# Side-chain changes in a minibinder for exocyst complex component 3

The target is exocyst complex component 3.

Target sequence: MQRLQEEAQWLTVVEYVRALMQKRLVCRSAEERRQLAQQMVQDDQQFREILHGLEGEGSVPEVNPLSLLPVLADFIRLKDPGMLTLEVSGLAAKYPDISEEHVSVLLDIRGDVSRDIRGAVLDLLEQSAPPLPAGYRPIFTDILVPHPTMAFCLPTAKCA

Starting binder sequence: MKLYDKYKSNGGKISYEEALKLMKNKPEKEIKLAKKLYKVGEEIEFDSDEEYEEKLKRINEFIEENKGNEILADFKIFQAVGLQEKKKRQ

Folding the sequences together gives this model.
Amino acid sequence: MQRLQEEAQWLTVVEYVRALMQKRLVCRSAEERRQLAQQMVQDDQQFREILHGLEGEGSVPEVNPLSLLPVLADFIRLKDPGMLTLEVSGLAAKYPDISEEHVSVLLDIRGDVSRDIRGAVLDLLEQSAPPLPAGYRPIFTDILVPHPTMAFCLPTAKCA
Amino acid sequence: MKLYDKYKSNGGKISYEEALKLMKNKPEKEIKLAKKLYKVGEEIEFDSDEEYEEKLKRINEFIEENKGNEILADFKIFQAVGLQEKKKRQ
């Protein structure tokens, strides 16, 4: 019974991230990155509020919710893309089933990542990929990503 | 001698050339990534000495928190060295 609320939040967040990964969003400015990140945090808060309401009145919110959306939001809004090499190591430690394809989409969403920074971030992710710990429930394994590299590398101005 | 030990004994500094020498027996893939992180460090933006010091502090905090992971700490030392070289050129 206690896991019903946790499972509903899990599935909601996973489907949110799946949709984010499939939309081919590209931010064109720091303001757009901040706005997207704030929307992700607000949506996470709304999901928590809705699920808490479904447990009924008088329920104590002792659920330890998945923190994925705020973590991804921080990755997207980080002002200096050169500091993403620090953030990617933390992301891989929290979610060791995240892949280069997933991180590549996050970098595409940002829209400000140079080829050199992208290469360093993805190589560092590969070097930072520990085995999955016992008891870890994979999140990203079931999130399929369209192949963003071909669309991003074309000389056209639009990938979104 | 480990790169972290040299970096720390120099007060959080080492030349790029000395850092590469301490990496010479590492796999080529690791040396290539270290060189990429040096270049990323040179691309870090700052508008003031205060911003520079804050970013360098964050990188050094990461190095210290991860000193038990030699290769990850070494990668971040190269990034710190790149940032320091950018500061010297300004």

All structures and binding outcomes described here are computed, not measured.

## Mutant 1: F62M

For the F62M mutant, we expect stronger binding than for the starting design. In binder helix 4, F62 rests against target L86 and S89. The flexible, nonpolar methionine keeps only L86, and binder K76 loses a hydrogen bond to the backbone of target T85. These contacts do not explain the gain. The mutant becomes the template, the best design so far, on which further changes are made.

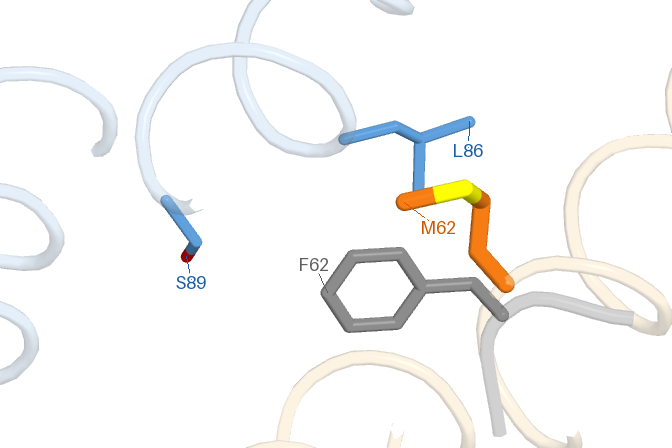
F62M near target L86 and S89, with the old side chain gray, the new one orange and target residues blue. The close-ups each come from a single predicted structure, whose polar contacts are dashed; the description keeps to bonds found in a majority of the models.

## Mutant 2: E30R and M62F

Together, E30R and M62F sharply reduce predicted binding relative to the template. In binder helix 3, E30 grazes target Q127, whereas arginine finds no lasting partner. F62 regains target S89 and binder K76 hydrogen-bonds to target T85, but binder I59 loses target L86. This mutant alone cannot apportion the loss, and neither change is kept.

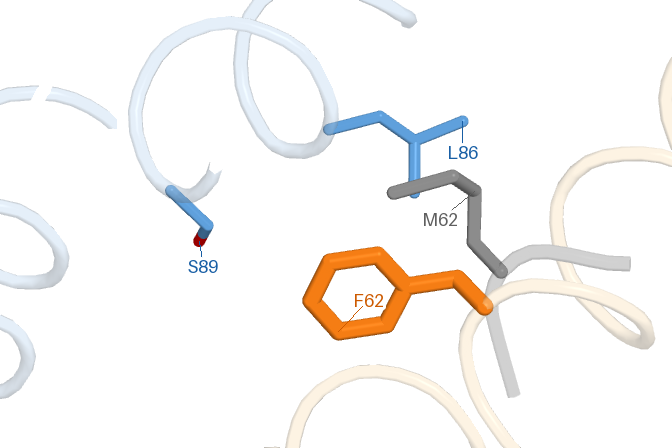
M62F beside target L86 and S89.

## Mutant 3: E30R

With E30R alone, engagement with the target likely fades greatly. The model cannot place the binder reliably, so this charge reversal is damaging even without M62F. The marginal contact of E30 with target Q127 hardly accounts for this, although added positive charge on an already lysine-rich helix may contribute. E30 stays.

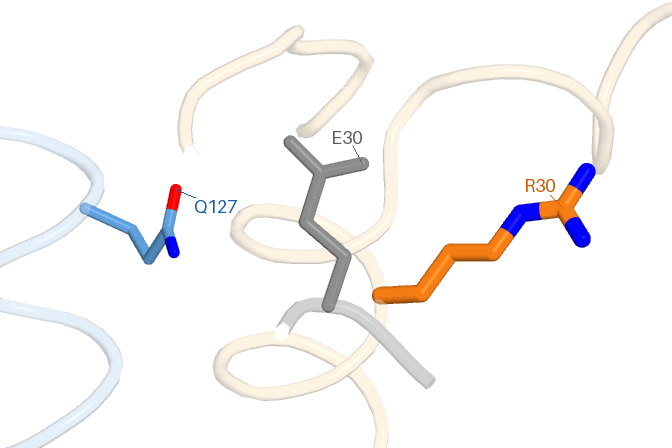
E30R near target Q127, with the mutant overlaid on the template's pose.

## Mutant 4: L37A

L37A in the binder greatly weakens predicted binding. L37, in helix 3, lies against target T85, while alanine holds no consistent contact. Binder helix 5 rearranges its contacts: F75 trades target Q127 for T85, and I71 and L72 meet target Q127 and L124, respectively. The leucine probably supplies nonpolar bulk that a methyl group cannot replace, and it is retained.

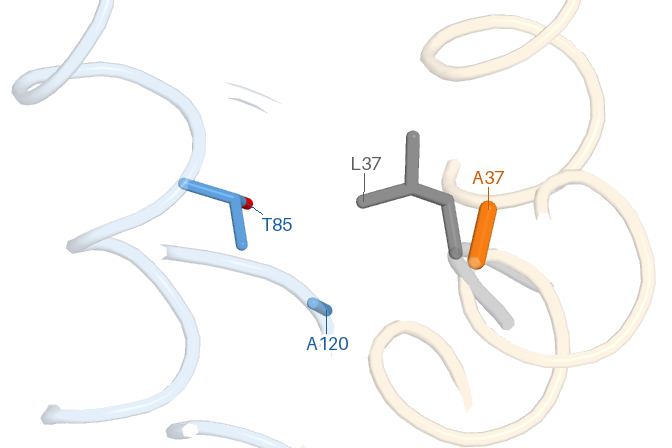
L37A near target T85 and A120.

## Mutant 5: I59E

With I59E in place, the binder is predicted to fall far short of the template. I59, in helix 4, makes a hydrophobic contact with target L86, and the mutant has no dependable binding mode. A carboxylate is costly to remove from water and gains little against leucine, which may explain the loss. I59 stays.

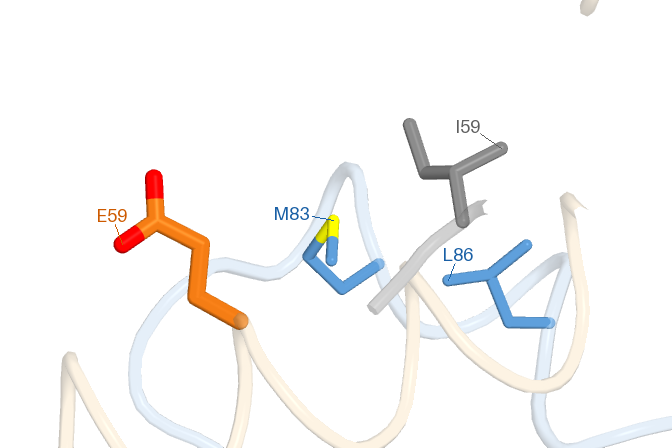
I59E near target M83 and L86, with the mutant superposed on the template's pose.

## Mutant 6: E45K and M62F

As a result of E45K and M62F, predicted affinity decreases. Binder loop residue E45 only brushes target D80, while K45 forms a backbone hydrogen bond with it. F62 again reaches target L86 and S89, and binder K76 recovers its bond to the target T85 backbone. These added contacts do not explain the decline. Because M62F undoes the earlier gain, the loss cannot be assigned to E45K. Both are discarded.

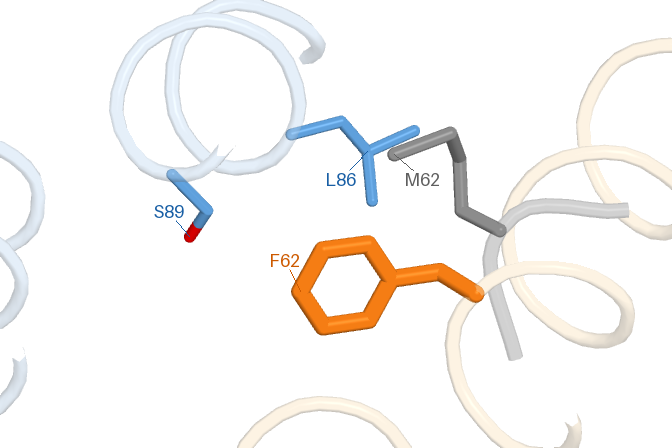
M62F alongside target L86 and S89.

## Mutant 7: E45K and F75S

For the E45K/F75S mutant, we expect far weaker binding than the template's. No reliable complex emerges. In the template, E45 lightly meets target D80, and F75 of binder helix 5 covers target L124 and Q127. Small, polar serine plausibly leaves that patch uncovered, although the two changes are not separated here. The template stands.

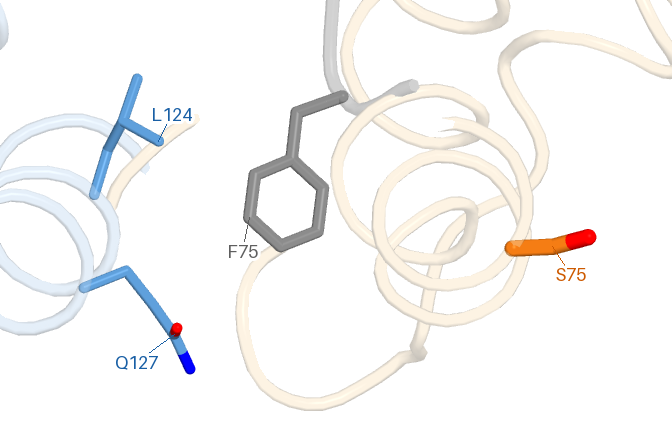
F75S near target L124 and Q127, with the mutant placed in the template's pose.

## Mutant 8: L37P and K39R

L37P and K39R together cut predicted binding severely. The binder's placement becomes uncertain, leaving no support for the helix 3 contacts of L37 with target T85 or the salt bridge of K39 with target D116. Arginine preserves the charge, whereas proline removes leucine's reach and tends to break helices. Proline is thus the likelier cause, consistent with L37A, but it is not tested alone. Neither change is adopted.

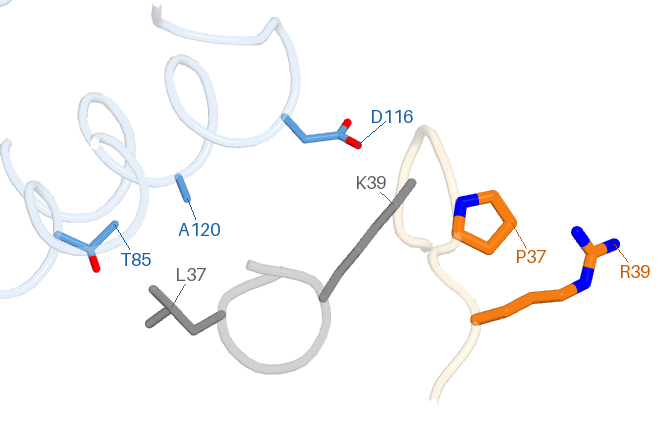
L37P and K39R near target T85, D116 and A120, with the mutant overlaid on the template's pose.

## Mutant 9: E43Q and F75L

With E43Q and F75L, engagement with the target likely remains about steady. E43, in binder helix 3, sits close to the like-charged target D116, while neutral Q43 skims target S114, D116 and I117. L75 touches target L124 and Q127 more lightly than phenylalanine does, and binder K76 bonds to the target T85 backbone. Relief of repulsion may offset looser packing, or both effects may be small. The template is unchanged.

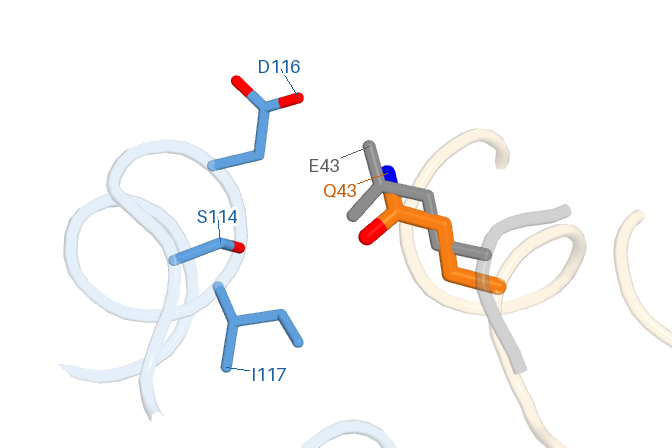
E43Q near target S114, D116 and I117.

## Mutant 10: V40L

V40L in the binder weakens predicted binding. V40, in helix 3, fits against target G82 and I117, but leucine only grazes target T85, I117 and A120. Binder I44 also loses target G82, and E43 moves away from target D116. New contacts from binder L72 to target S128, and from K76 to target S89 and the L86 backbone, do not compensate. Glycine permits close approach, so a longer side chain may hold the helices apart. V40 stays.

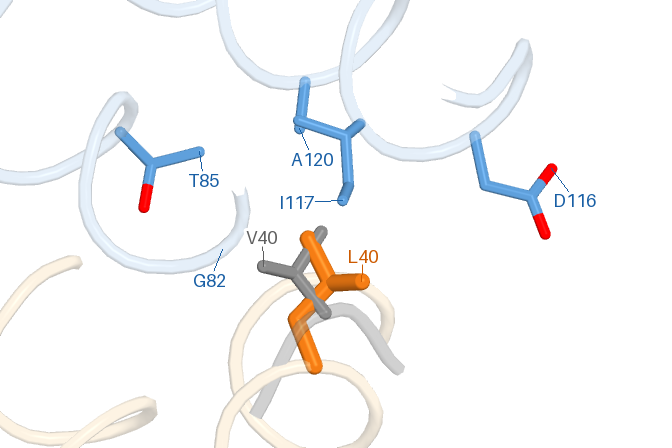
V40L among target G82, T85, D116, I117 and A120.

## Mutant 11: L33K and L72E

With L33K and L72E in place, the binder is predicted to underperform the template by a wide margin. The model finds no convincing arrangement for the complex. In the template, L33 of helix 3 leans on target D123 and L124, and L72 of helix 5 brushes target L124 and S128. Both changes put charge near the nonpolar L124, a plausible penalty that cannot be divided between them. Both leucines remain.

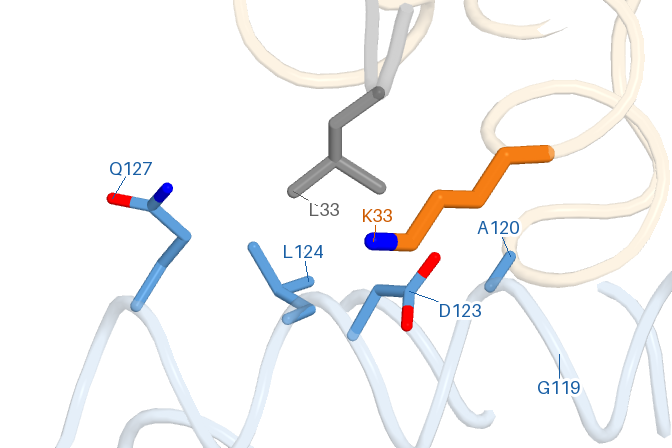
L33K near target A120, D123, L124 and Q127, with the mutant superposed on the template's pose.

## Mutant 12: L33F and K76R

After L33F and K76R, predicted affinity roughly holds. F33 keeps the leucine's contacts with target D123 and L124 and adds A120. In binder helix 5, K76 lies against target L86, whereas R76 meets target L124 and hydrogen-bonds to S89 and the T85 backbone. Elsewhere, binder K29 loses its salt bridge to target E126, and binder L37 and V40 lose target T85 and G82, respectively. Gains and losses may cancel, and neither change is carried forward.

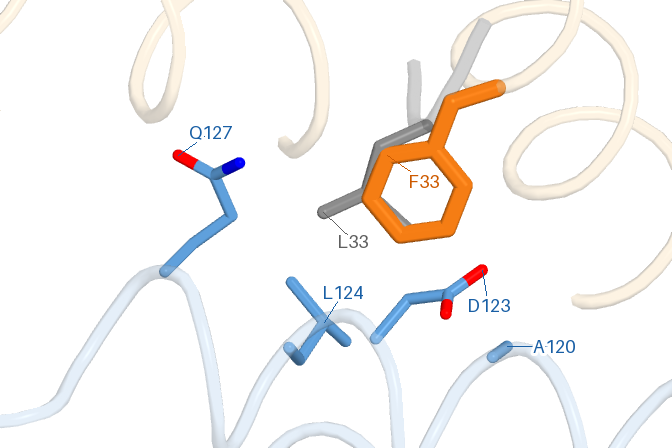
L33F beside target A120, D123, L124 and Q127.

## Mutant 13: V40Q

For the V40Q mutant, we expect much weaker binding than the template's. Glutamine replaces valine's close fit at target G82 and I117 with glancing contacts to G82, D116 and I117. Binder I44 loses target G82 and binder R58 loses target M83, while K76 gains the same bonds as with V40L. Both substitutions suggest that extra length fits poorly here, with polarity perhaps adding to the cost. Valine is retained.

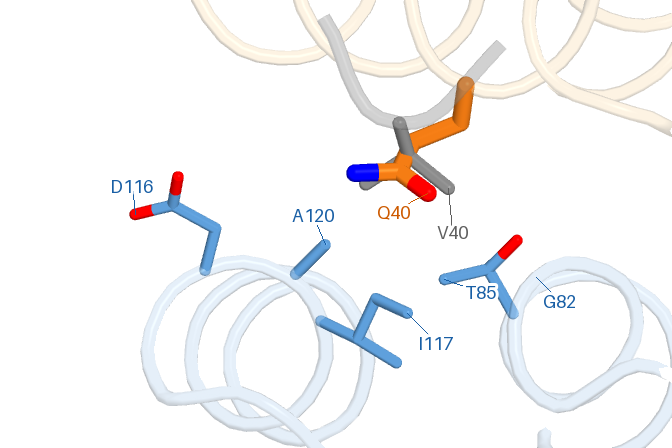
V40Q among target G82, T85, D116, I117 and A120.

## Mutant 14: R58V and M62T

R58V and M62T leave predicted binding essentially as it was. In binder helix 4, V58 keeps arginine's contact with target M83 but cannot form its salt bridge to E87. T62 still meets target L86, and binder K76 gains a hydrogen bond to target S89. Neither the salt bridge nor a long residue at 62 seems essential in this combination. The template stands.

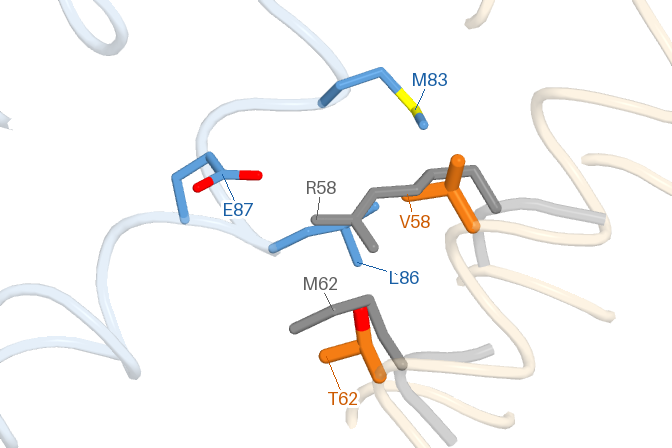
R58V and M62T near target M83, L86 and E87.

## Mutant 15: F75Y and K76Y

With F75Y and K76Y, engagement with the target likely intensifies. In binder helix 5, Y75 preserves the ring contacts with target L124 and Q127 and adds a hydrogen bond to Q127. Y76 keeps lysine's contact with target L86, extends to T85 and hydrogen-bonds to the T85 backbone. Tyrosine's ring and hydroxyl probably suit this mixed nonpolar and polar surface, though neither change can be credited alone. This mutant becomes the template.

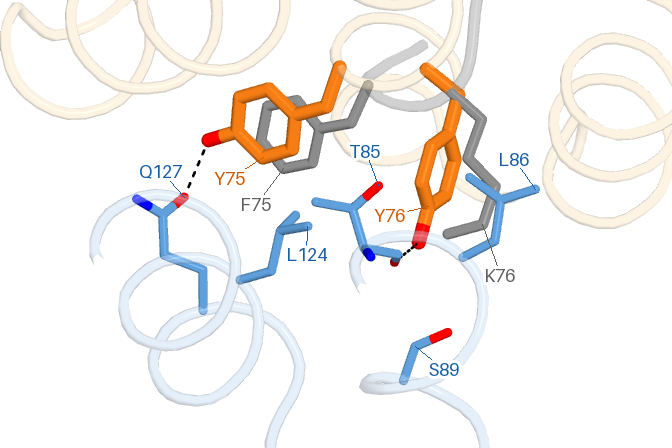
F75Y and K76Y beside target T85, L86, S89, L124 and Q127.

## Mutant 16: M62F

M62F in the tyrosine-bearing binder leaves predicted binding about the same. Phenylalanine adds target S89 to methionine's contact with L86. Binder Y76 gains a hydrogen bond to target S89, and binder E45 a backbone bond to target D80, without a clear benefit. Methionine's earlier advantage therefore appears to depend on the surrounding residues. M62 is kept.

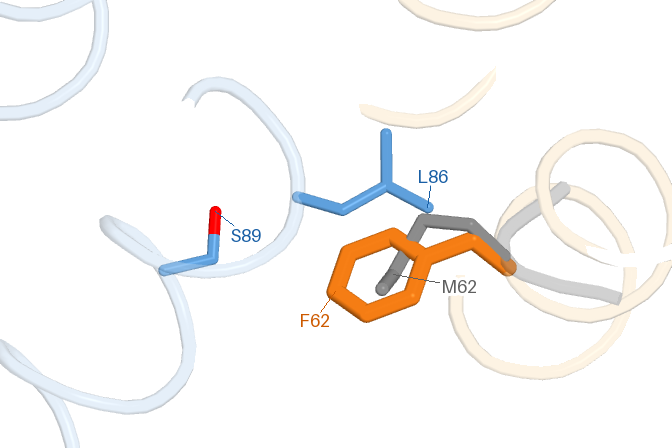
M62F next to target L86 and S89.

## Final design and target preferences

The best design is mutant 15, which carries F62M, F75Y and K76Y. It is predicted to bind far more strongly than the starting design, with a confidently modelled interface.

Final binder sequence: MKLYDKYKSNGGKISYEEALKLMKNKPEKEIKLAKKLYKVGEEIEFDSDEEYEEKLKRINEMIEENKGNEILADYYIFQAVGLQEKKKRQ

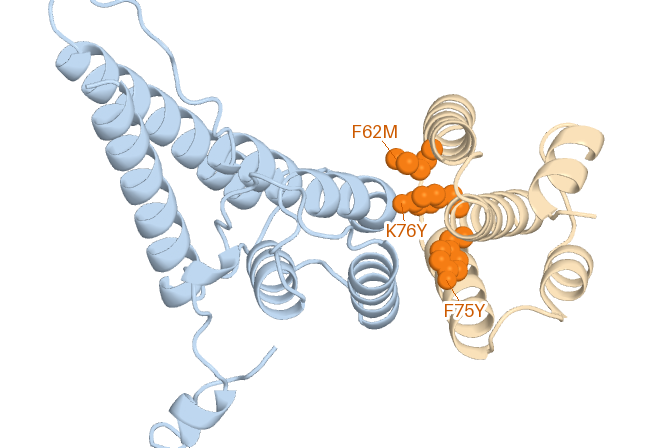
The final complex, with the target pale blue, the binder pale orange and the side chains changed by F62M, F75Y and K76Y as orange spheres.

The predictions favor a nonpolar core over two helical stretches of the target, around G82–L86 and I117–Q127. They favor compact valine at binder position 40 against target G82 and I117, leucine at 37 against T85 and L124, and isoleucine at 59 against L86. Binder position 33 appears to suit leucine or phenylalanine near target L124. Paired tyrosines at 75 and 76 combine packing with hydrogen bonds to target Q127 and T85, while position 62 accepts several side chains, depending on context.

Around this core, binder K29, K36, K39, K55 and R58 pair with target E126, D123, D116, D80 and E87, respectively, and binder Q79 hydrogen-bonds to target G82 and T85. Most of these links are not tested directly, and the R58 bridge appears dispensable.

The predictions disfavor lengthening binder residue 40, shortening 37, placing glutamate at 59 and placing arginine at 30. From paired changes only, they also argue against proline at 37, serine at 75 and charges at 33 and 72. Extra contacts alone do not reliably improve predicted binding.